# Designing a nanobody against a Mycolicibacterium epimerase/dehydratase

The surface this nanobody covers is made of short strands, the helices beside them and the loops that join them. It mixes nonpolar side chains with charged groups and exposed backbone. It belongs to an NAD-dependent epimerase/dehydratase family protein from Mycolicibacterium sp., and the sequence may represent only one domain.

Target sequence: MGDKVIVTGGAGVIGQAICRRLVGSCYRPIAADLPDALRANDFSDGHMDVVAMDVADRESVQSAVGSVVADG

Starting nanobody: EVQLVESGGGLVQPGGSLRLSCAASGSNFDFYNMAWYRQAPGKGRELVAGITIVGDTDYADSVKGRFTISRDNAKNTLYLQMNSLRPEDTAVYYCAFGYLRRRYGITLNYWGQGTLVTVSS

Backbone model:
């Protein structure tokens, strides 16, 4: 449908607002954040695509981005 | 590099119970969406149960009420409690994980070697 956009800090207040605006512009945002942040911010209903990522960890970033790319 | 090692399979009578474990090596277990799949002889691989990084669970209709998926992040271990086992549950059970949780499911990129469960009289 729309292009995939990884939004780092996507579980935070600003990140969630960015994700909502991207959906409204026909993009496919993926909220990337630490697992605790994703759990704390009510992503459980499946409304948004999420990926666990630690931006301070190169291996974590590589794995998360790789999974998004591989998903098509 | 993450490795998955399944255990707990074996021979069990109908109506019995087994608990499968999947030990993951590595430091980011908390980052994984995980699932159990199974493959019966001569059949394709099918989803049994999944659990996401945010704690959502999903089950195949054929196992609802009988199987429970769970995880222990302190032990880097995924479990499948299997109760009221039937001969049609006979299969090789695979542990799998992936990072991306989609609105309509989990993307699973990594698979264990499997553990055999045989349900027979």
């Amino acid at each position: 449908m729309g292009d995939k956009v990884i939004v780092t800090g996507g579980a935070g207040v600003i990140g969630q607002a960015i994700c909502r605006r991207l959906v409204g512009s026909c993009y496919r945002p993926i909220a990337a954040d630490l697992p605790d942040a994703l759990r704390a911010n009510d992503f459980s209903d499946g409304h948004m695509d999420v990926v666990a990522m630690d931006v301070a960890d190169r291996e974590s970033v590589q794995s998360a981005v790789g999974s998004v790319v591989a998903d098509g | 590099e993450v490795q998955l090692v399944e255990s707990g399979g074996g021979l069990v009578q109908p109506g019995g119970s087994l608990r499968l474990s999947c030990a993951a090596s590595g430091s980011n277990f908390d980052f994984y969406n995980m699932a159990w799949y199974r493959q019966a002889p001569g059949k394709g691989r099918e989803l049994v149960a999944g659990i996401t990084i945010v704690g959502d669970t999903d089950y195949a209709d054929s196992v609802k009420g009988r199987f429970t998926i769970s995880r222990d992040n302190a032990k880097n271990t995924l479990y499948l409690q299997m109760n009221s086992l039937r001969p049609e549950d006979t299969a090789v059970y695979y542990c799998a994980f992936g990072y991306l949780r989609r609105r309509y499911g989990i993307t699973l990129n990594y698979w264990g070697q499997g553990t055999l469960v045989t349900v027979s009289s």

All structures and outcomes here come from prediction rather than measurement, and real binding may differ. Residues are numbered sequentially along each chain, with no antibody numbering scheme. Every mutation is in the binder, and each variant is built on and compared with the current lead, the best design up to that point.

## 1. Ile53Leu, Arg102Phe and Arg103Tyr

What do these three mutations do to the predicted strength of the complex? They weaken it greatly.

In the starting design, Ile53 in CDR2 touches the target's Arg39 and Ala52. In CDR3, Arg102 forms a salt bridge with target Asp71, and Arg103 lies against target His47 and Met48. Phenylalanine cannot make that salt bridge, but the variant has no reliably predicted placement, so the loss cannot be traced to one mutation.

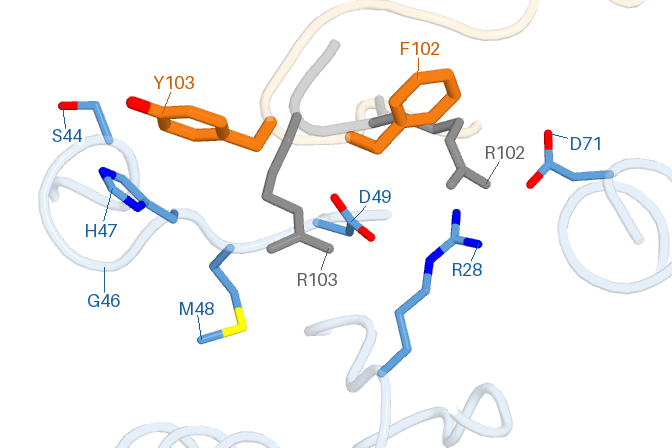
Arg102Phe and Arg103Tyr, with old side chains in gray, new ones in orange and target residues, including His47, Met48, Asp49 and Asp71, in blue. Each close-up shows one of several predicted models, with close polar atoms joined by dashes; a bond that most other predictions lack is treated as absent in the text.

## 2. Arg103Tyr

Does Arg103Tyr alone give the target a stronger partner? No, a weaker one is predicted.

Besides touching the target's His47 and Met48, Arg103 makes a backbone hydrogen bond to target Asp49. With tyrosine, the binder's position is again uncertain. A rigid ring may fit this loop less well than a flexible chain, though no dependable contacts confirm it.

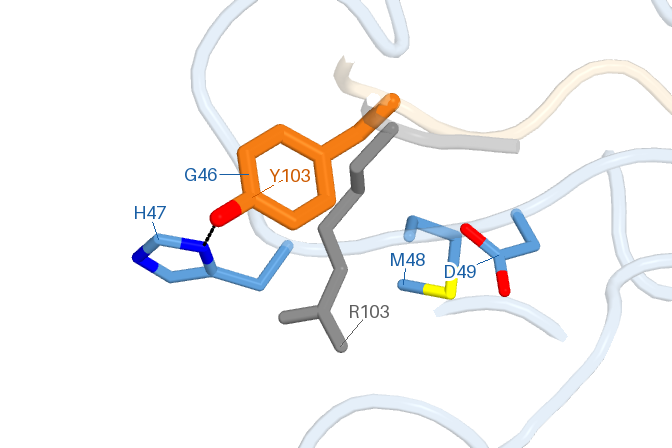
Arg103Tyr beside target Gly46, His47, Met48 and Asp49.

## 3. Tyr99Leu

How does Tyr99Leu compare with the current lead? It probably outperforms it.

Tyr99 in CDR3 rests on Ser63 and Ser67 of a target helix. Leucine keeps the Ser63 contact and gives up Ser67, which now hydrogen-bonds to the binder's Asn109. The smaller side chain may let the loop settle against the helix. This variant becomes the current lead.

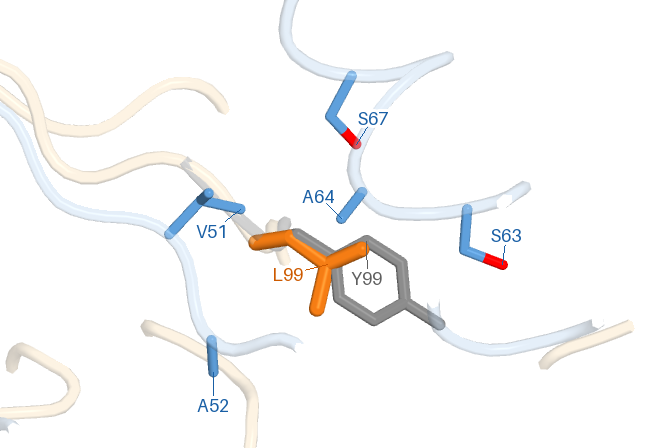
Tyr99Leu near target Ala52, Ser63, Ala64 and Ser67.

## 4. Asp58Asn

Would Asp58Asn make this a poorer binder? No, it is predicted to be about as good as before.

Neither residue makes a lasting contact with the target from this CDR2 position, so removing the charge has little to act on. The lead keeps Asp58.

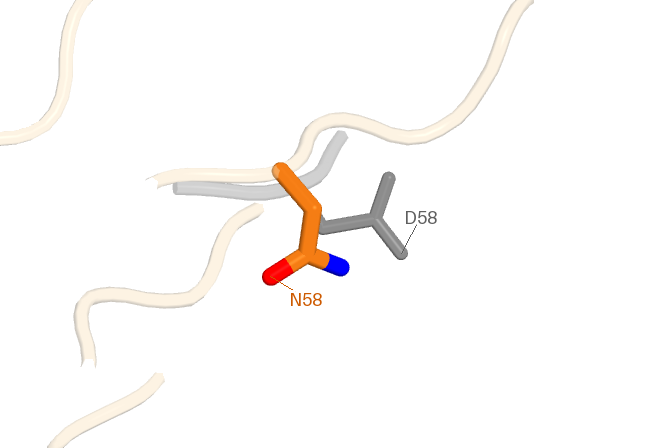
Asp58Asn, with no target residue close enough to be drawn.

## 5. Arg101Tyr

Is Arg101Tyr bad news for binding? Yes, predicted binding suffers badly.

Arg101 in CDR3 hydrogen-bonds to the backbone of the target's Phe43 and Met48, and also rests on target Val50 and pairs with it backbone to backbone. Tyrosine retains both Val50 interactions but loses the other two bonds, while binder Leu100 leaves target Val68. Arginine's long reach and multiple hydrogen-bond donors appear to be what this target loop needs.

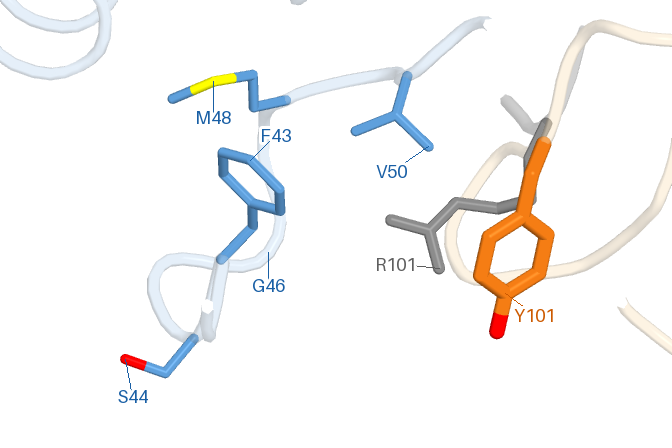
Arg101Tyr among target Phe43, Met48 and Val50.

## 6. Leu100Tyr and Asn109Tyr

How do these two CDR3 mutations rate for binding? They are harmful, most likely.

Leu100 touches the target's Ile30, Val68 and Asp71. Tyrosine reaches further, adding hydrogen bonds to target Arg28 and Asp49. However, Tyr109 loses asparagine's bond to target Ser67, and CDR2 loses contacts with target Leu38, Ser44 and Ala52. Gains at one position can accompany losses across the interface, and either mutation could be responsible.

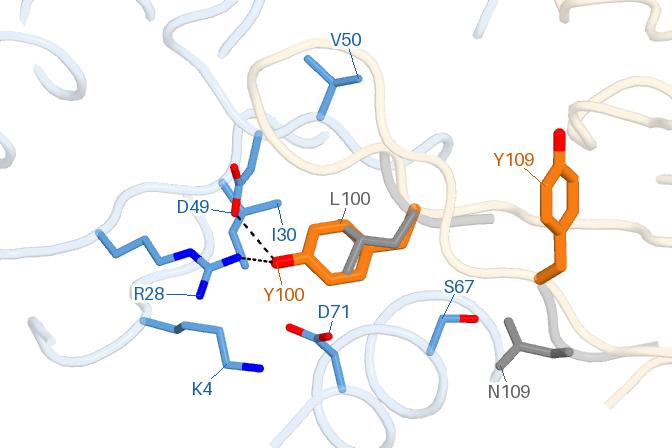
Leu100Tyr and Asn109Tyr with target Arg28, Ile30, Asp49, Ser67 and Asp71.

## 7. Val54Tyr

What does Val54Tyr do to the modelled strength of the complex? It weakens it.

Val54 in CDR2 meets the target's Leu38, Phe43 and Ser44, and tyrosine adds target Arg39. Elsewhere, binder Arg101 loses its bond to the target's Met48 backbone, and neighboring CDR2 residues slip off target Ser44 and Ala52. The hydroxyl-bearing ring may disturb the loop that Arg101 holds.

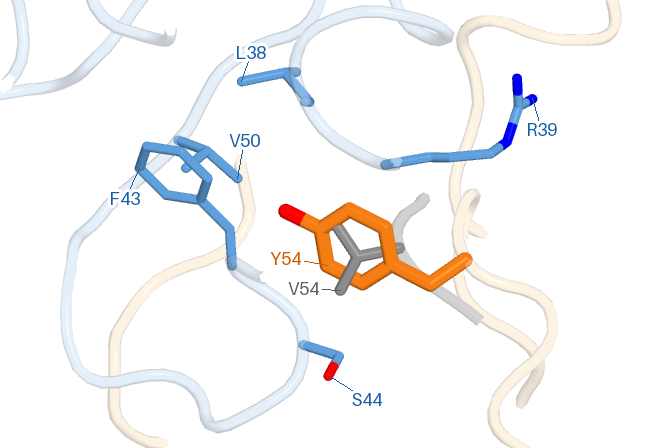
Val54Tyr against target Leu38, Arg39, Phe43 and Ser44.

## 8. Arg102Lys

Does Arg102Lys give the target a stronger partner? No, the prediction is for an equivalent one.

Lysine preserves both the salt bridge to the target's Asp71 and the contact with target Asp49. Either long, positive side chain seems to serve between these acidic residues. The lead keeps Arg102.

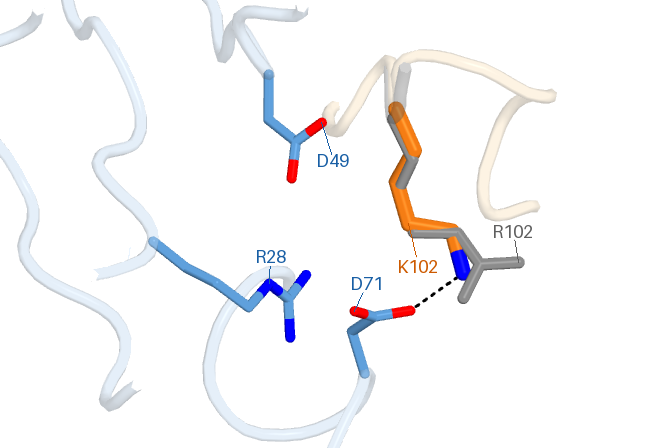
Arg102Lys near target Arg28, Asp49 and Asp71.

## 9. Leu99Val, Arg101Ile and Thr107Val

How does this set of CDR3 mutations compare with the current lead? It probably underperforms it by a wide margin.

No trustworthy arrangement of the complex emerges. Isoleucine cannot supply Arg101's side-chain hydrogen bonds, valine lacks the hydroxyl with which Thr107 can bond to target Asp71, and Val99 has less reach toward target Ser63. The result fits variant 5, but the three effects cannot be separated.

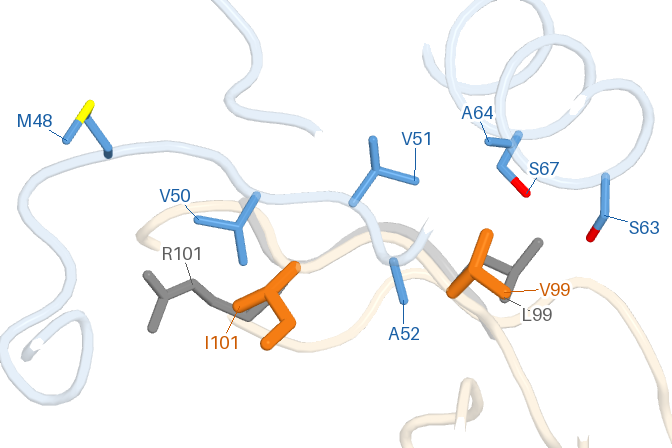
Leu99Val and Arg101Ile with target Met48, Val50, Ala52 and Ser63.

## 10. Val54Phe, Asp56Ser and Ile106Leu

Would these mutations together make a poorer binder? No, a better one is expected.

Phe54 keeps valine's contacts and adds the target's Arg39 and Val50. Ser56 only grazes target Ser44, where aspartate rested, and position 106 in CDR3 stays clear of the target.

Unlike Tyr54, phenylalanine reaches Val50 and leaves binder Arg101's bonds intact. A ring without a hydroxyl may suit this largely nonpolar patch, although the other mutations could contribute. All three enter the current lead.

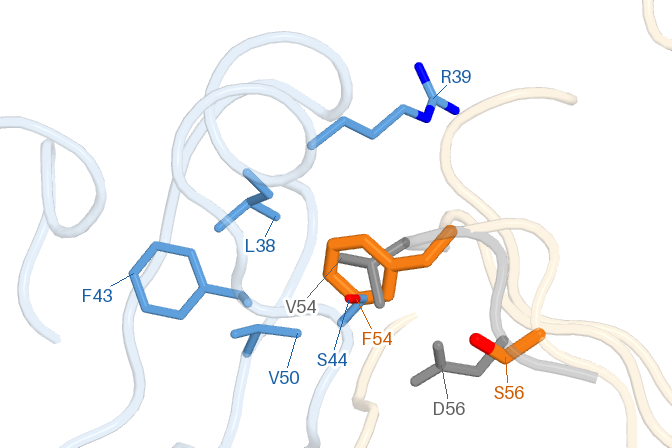
Val54Phe and Asp56Ser beside target Leu38, Arg39, Phe43, Ser44 and Val50.

## 11. Tyr110Phe

Is Tyr110Phe bad news for binding? No, the modelled effect is neutral.

Tyr110 in CDR3 only brushes the target's Ser63, and phenylalanine loses that touch. Binder Asp30 gains a salt bridge to target Arg39 but also nears the like-charged target Asp36. The hydroxyl seems dispensable, and the lead stays as it is.

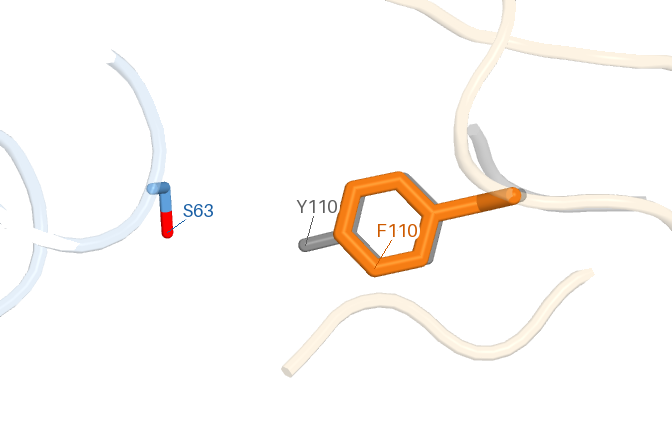
Tyr110Phe near target Ser63.

## 12. Tyr104Asp

How does Tyr104Asp rate as a change to binding? It is beneficial, most likely.

Neither side chain at this CDR3 position touches the target consistently, so the contacts do not explain the gain. An effect on the shape or charge of this arginine-rich loop is possible. Asp104 joins the current lead.

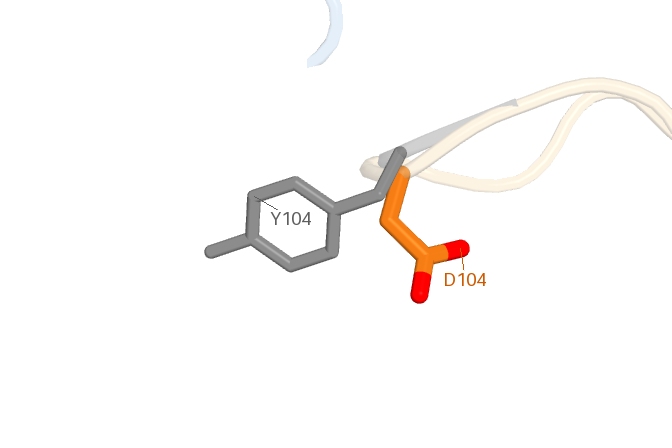
Tyr104Asp, with no target residue within drawing range.

## 13. Phe31Ile and Ile53Leu

What does this pair do to the predicted strength of the complex? It weakens it sharply.

Phe31 in CDR1 spans the target's Pro35, Ala52, Met53 and Asp54, whereas isoleucine reaches only Pro35. Leu53 keeps the backbone hydrogen bond to target Arg39, and binder Leu99 loses target Ala64. The missing ring is the more visible cause, though Ile53Leu may share the blame.

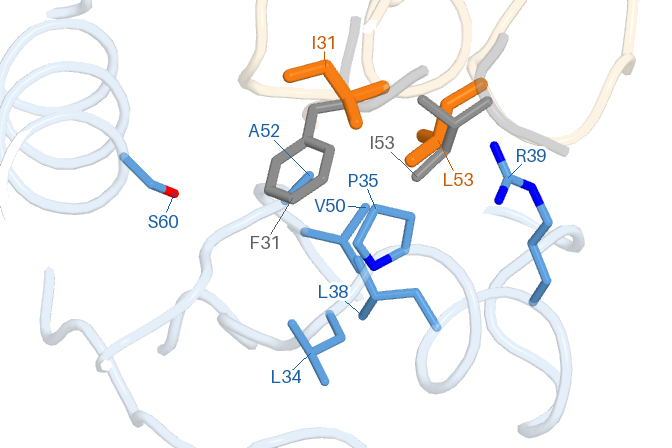
Phe31Ile and Ile53Leu with target Pro35, Leu38, Arg39 and Ala52.

## 14. Phe31Val, Ser56Asn and Tyr110Lys

Do these mutations give the target a stronger partner? No, a much weaker one is predicted.

Val31 touches the target's Pro35 and Ala52 but falls short of Met53 and Asp54. Asn56 skims target Ser44 as serine did, and Lys110 makes no lasting contact. CDR3 also loses close contacts with target Ala64 and Ser67. Since positions 56 and 110 are peripheral, suspicion again falls on shrinking Phe31.

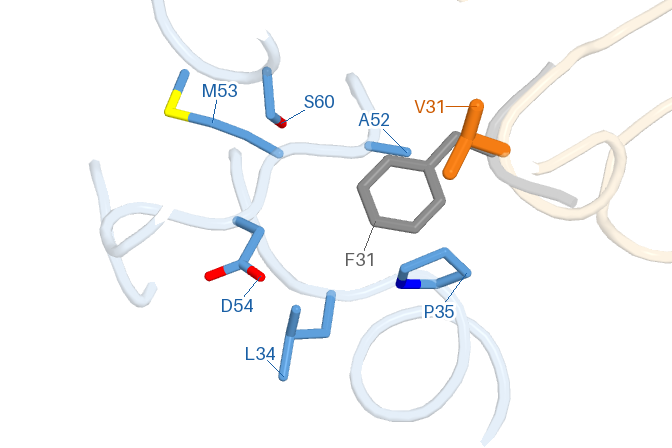
Phe31Val facing target Pro35, Ala52, Met53 and Asp54.

## 15. Arg103Asn

How does Arg103Asn compare with the current lead? It probably matches it.

The shorter asparagine no longer lies against the target's His47 and Met48, but the backbone hydrogen bond to target Asp49 survives. This suggests that position 103 needs neither a positive charge nor those side-chain contacts. The mutation is not carried forward.

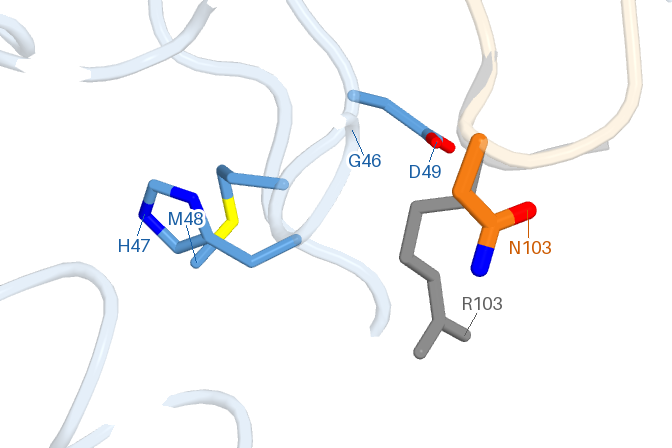
Arg103Asn beside target His47, Met48 and Asp49.

## 16. Arg103Gln and Thr107Ser

Would this pair make a poorer binder? No, it is predicted to make a better one.

Glutamine keeps arginine's contacts with the target's His47, Met48 and Asp49 without the charge. Serine, like threonine, hydrogen-bonds to target Asp71. Binder Ile53 gains target Pro35, and binder Leu100 gains target Val51. Trimming the two side chains may allow a closer fit, though neither is tested alone. Both enter the current lead.

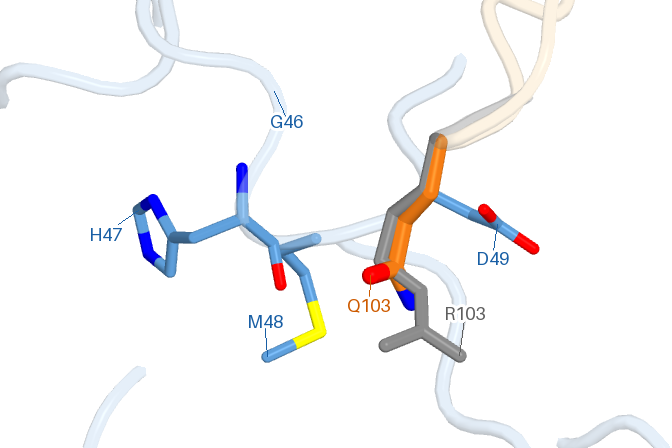
Arg103Gln along target Gly46, His47, Met48 and Asp49.

## 17. Phe31Trp and Ser107Ile

Are these two mutations bad news for binding? Yes, binding is expected to suffer.

Tryptophan keeps all of phenylalanine's contacts and adds the target's Leu34. Ile107 still touches target Asp71 but cannot hydrogen-bond to it. Binder Ile53 loses target Pro35, and binder Leu100 trades target Ile30 for Val68. The lost bond, the bulkier ring or both may be at fault.

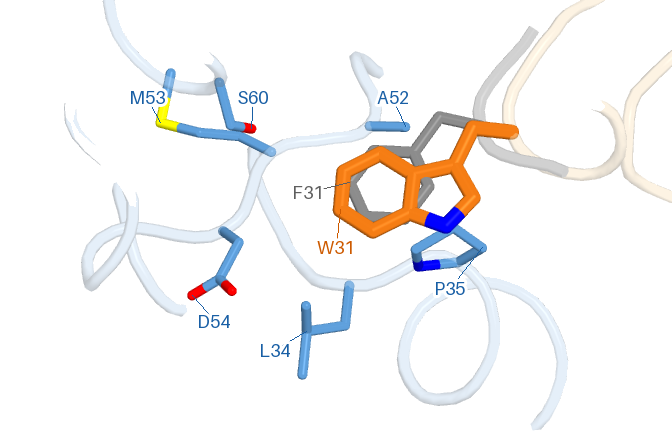
Phe31Trp among target Leu34, Pro35, Ala52, Met53 and Asp54.

## 18. Phe31Met and Leu99Tyr

How do these mutations rate for binding? They are harmful, most likely.

Methionine covers most of phenylalanine's patch but misses the target's Asp54. In the current lead, Leu99 touches target Ala64 and makes a backbone-to-backbone hydrogen bond with target Ala52. Tyrosine loses both and returns to target Ser67. This agrees with the preference for leucine in variant 3, though Met31 may add to the cost.

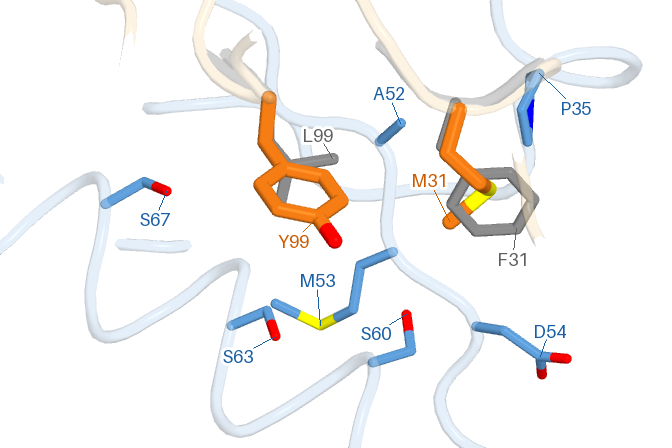
Phe31Met and Leu99Tyr with target Pro35, Ala52, Asp54, Ser63 and Ser67.

## 19. Phe54Val and Gln103Arg

What does restoring these two starting residues do to the predicted strength of the complex? It weakens it.

Val54 cannot reach the target's Val50. Arg103 keeps glutamine's contacts and adds target Gly46, but binder Leu99 loses its backbone bond to target Ala52, and the binder's framework Arg71 approaches the like-charged target Arg39. The result supports keeping Phe54 and Gln103 without showing which matters more.

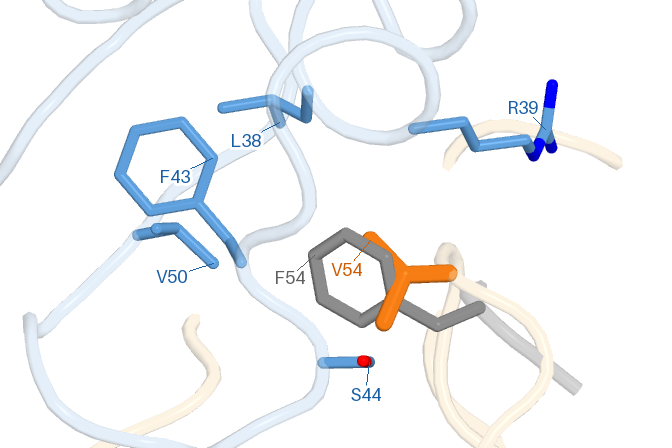
Phe54Val beside target Leu38, Arg39, Phe43, Ser44 and Val50.

## The final design

The best design overall is variant 16, which carries Val54Phe, Asp56Ser, Tyr99Leu, Arg103Gln, Tyr104Asp, Ile106Leu and Thr107Ser. It is predicted to bind far better than the starting nanobody, and its interface is modelled with confidence.

Final sequence: EVQLVESGGGLVQPGGSLRLSCAASGSNFDFYNMAWYRQAPGKGRELVAGITIFGSTDYADSVKGRFTISRDNAKNTLYLQMNSLRPEDTAVYYCAFGLLRRQDGLSLNYWGQGTLVTVSS

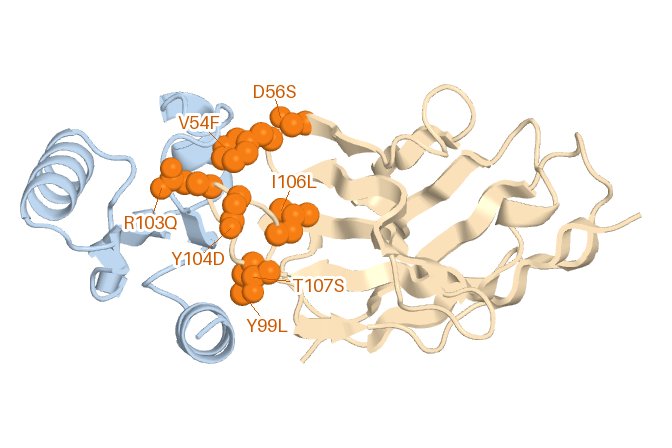
The whole final complex, with the target in pale blue, the binder in pale orange and side chains that differ from the start as orange spheres.

## What this target wants from a binder

The predictions favor a CDR3 that hydrogen-bonds along the target's backbone from Met48 to Ala52. Binder Arg101 is central, pairing with target Val50 while its side chain holds the backbone of target Phe43 and Met48. Beside it, they favor leucine over tyrosine at binder position 99, and retain Leu100 against target Ile30 and Val51.

Two nonpolar rings appear to support this loop: binder Phe31 across target Pro35 and Ala52 to Asp54, and binder Phe54 against target Leu38, Phe43 and Val50. The evidence for both comes from combined mutations.

Around the target's Asp71, the predictions favor arginine or lysine at binder position 102 and a small hydroxyl side chain at 107. Binder position 103 accepts flexible polar residues, with glutamine in the best design, and Asn109 supplies a bond to target Ser67. Aspartate is favored over tyrosine at binder position 104, for reasons the contacts do not reveal.

The predictions argue against replacing binder Arg101, shrinking Phe31, or placing tyrosine at 54 or 103. They also discourage adding bulk for extra contacts when it comes at the expense of existing hydrogen bonds.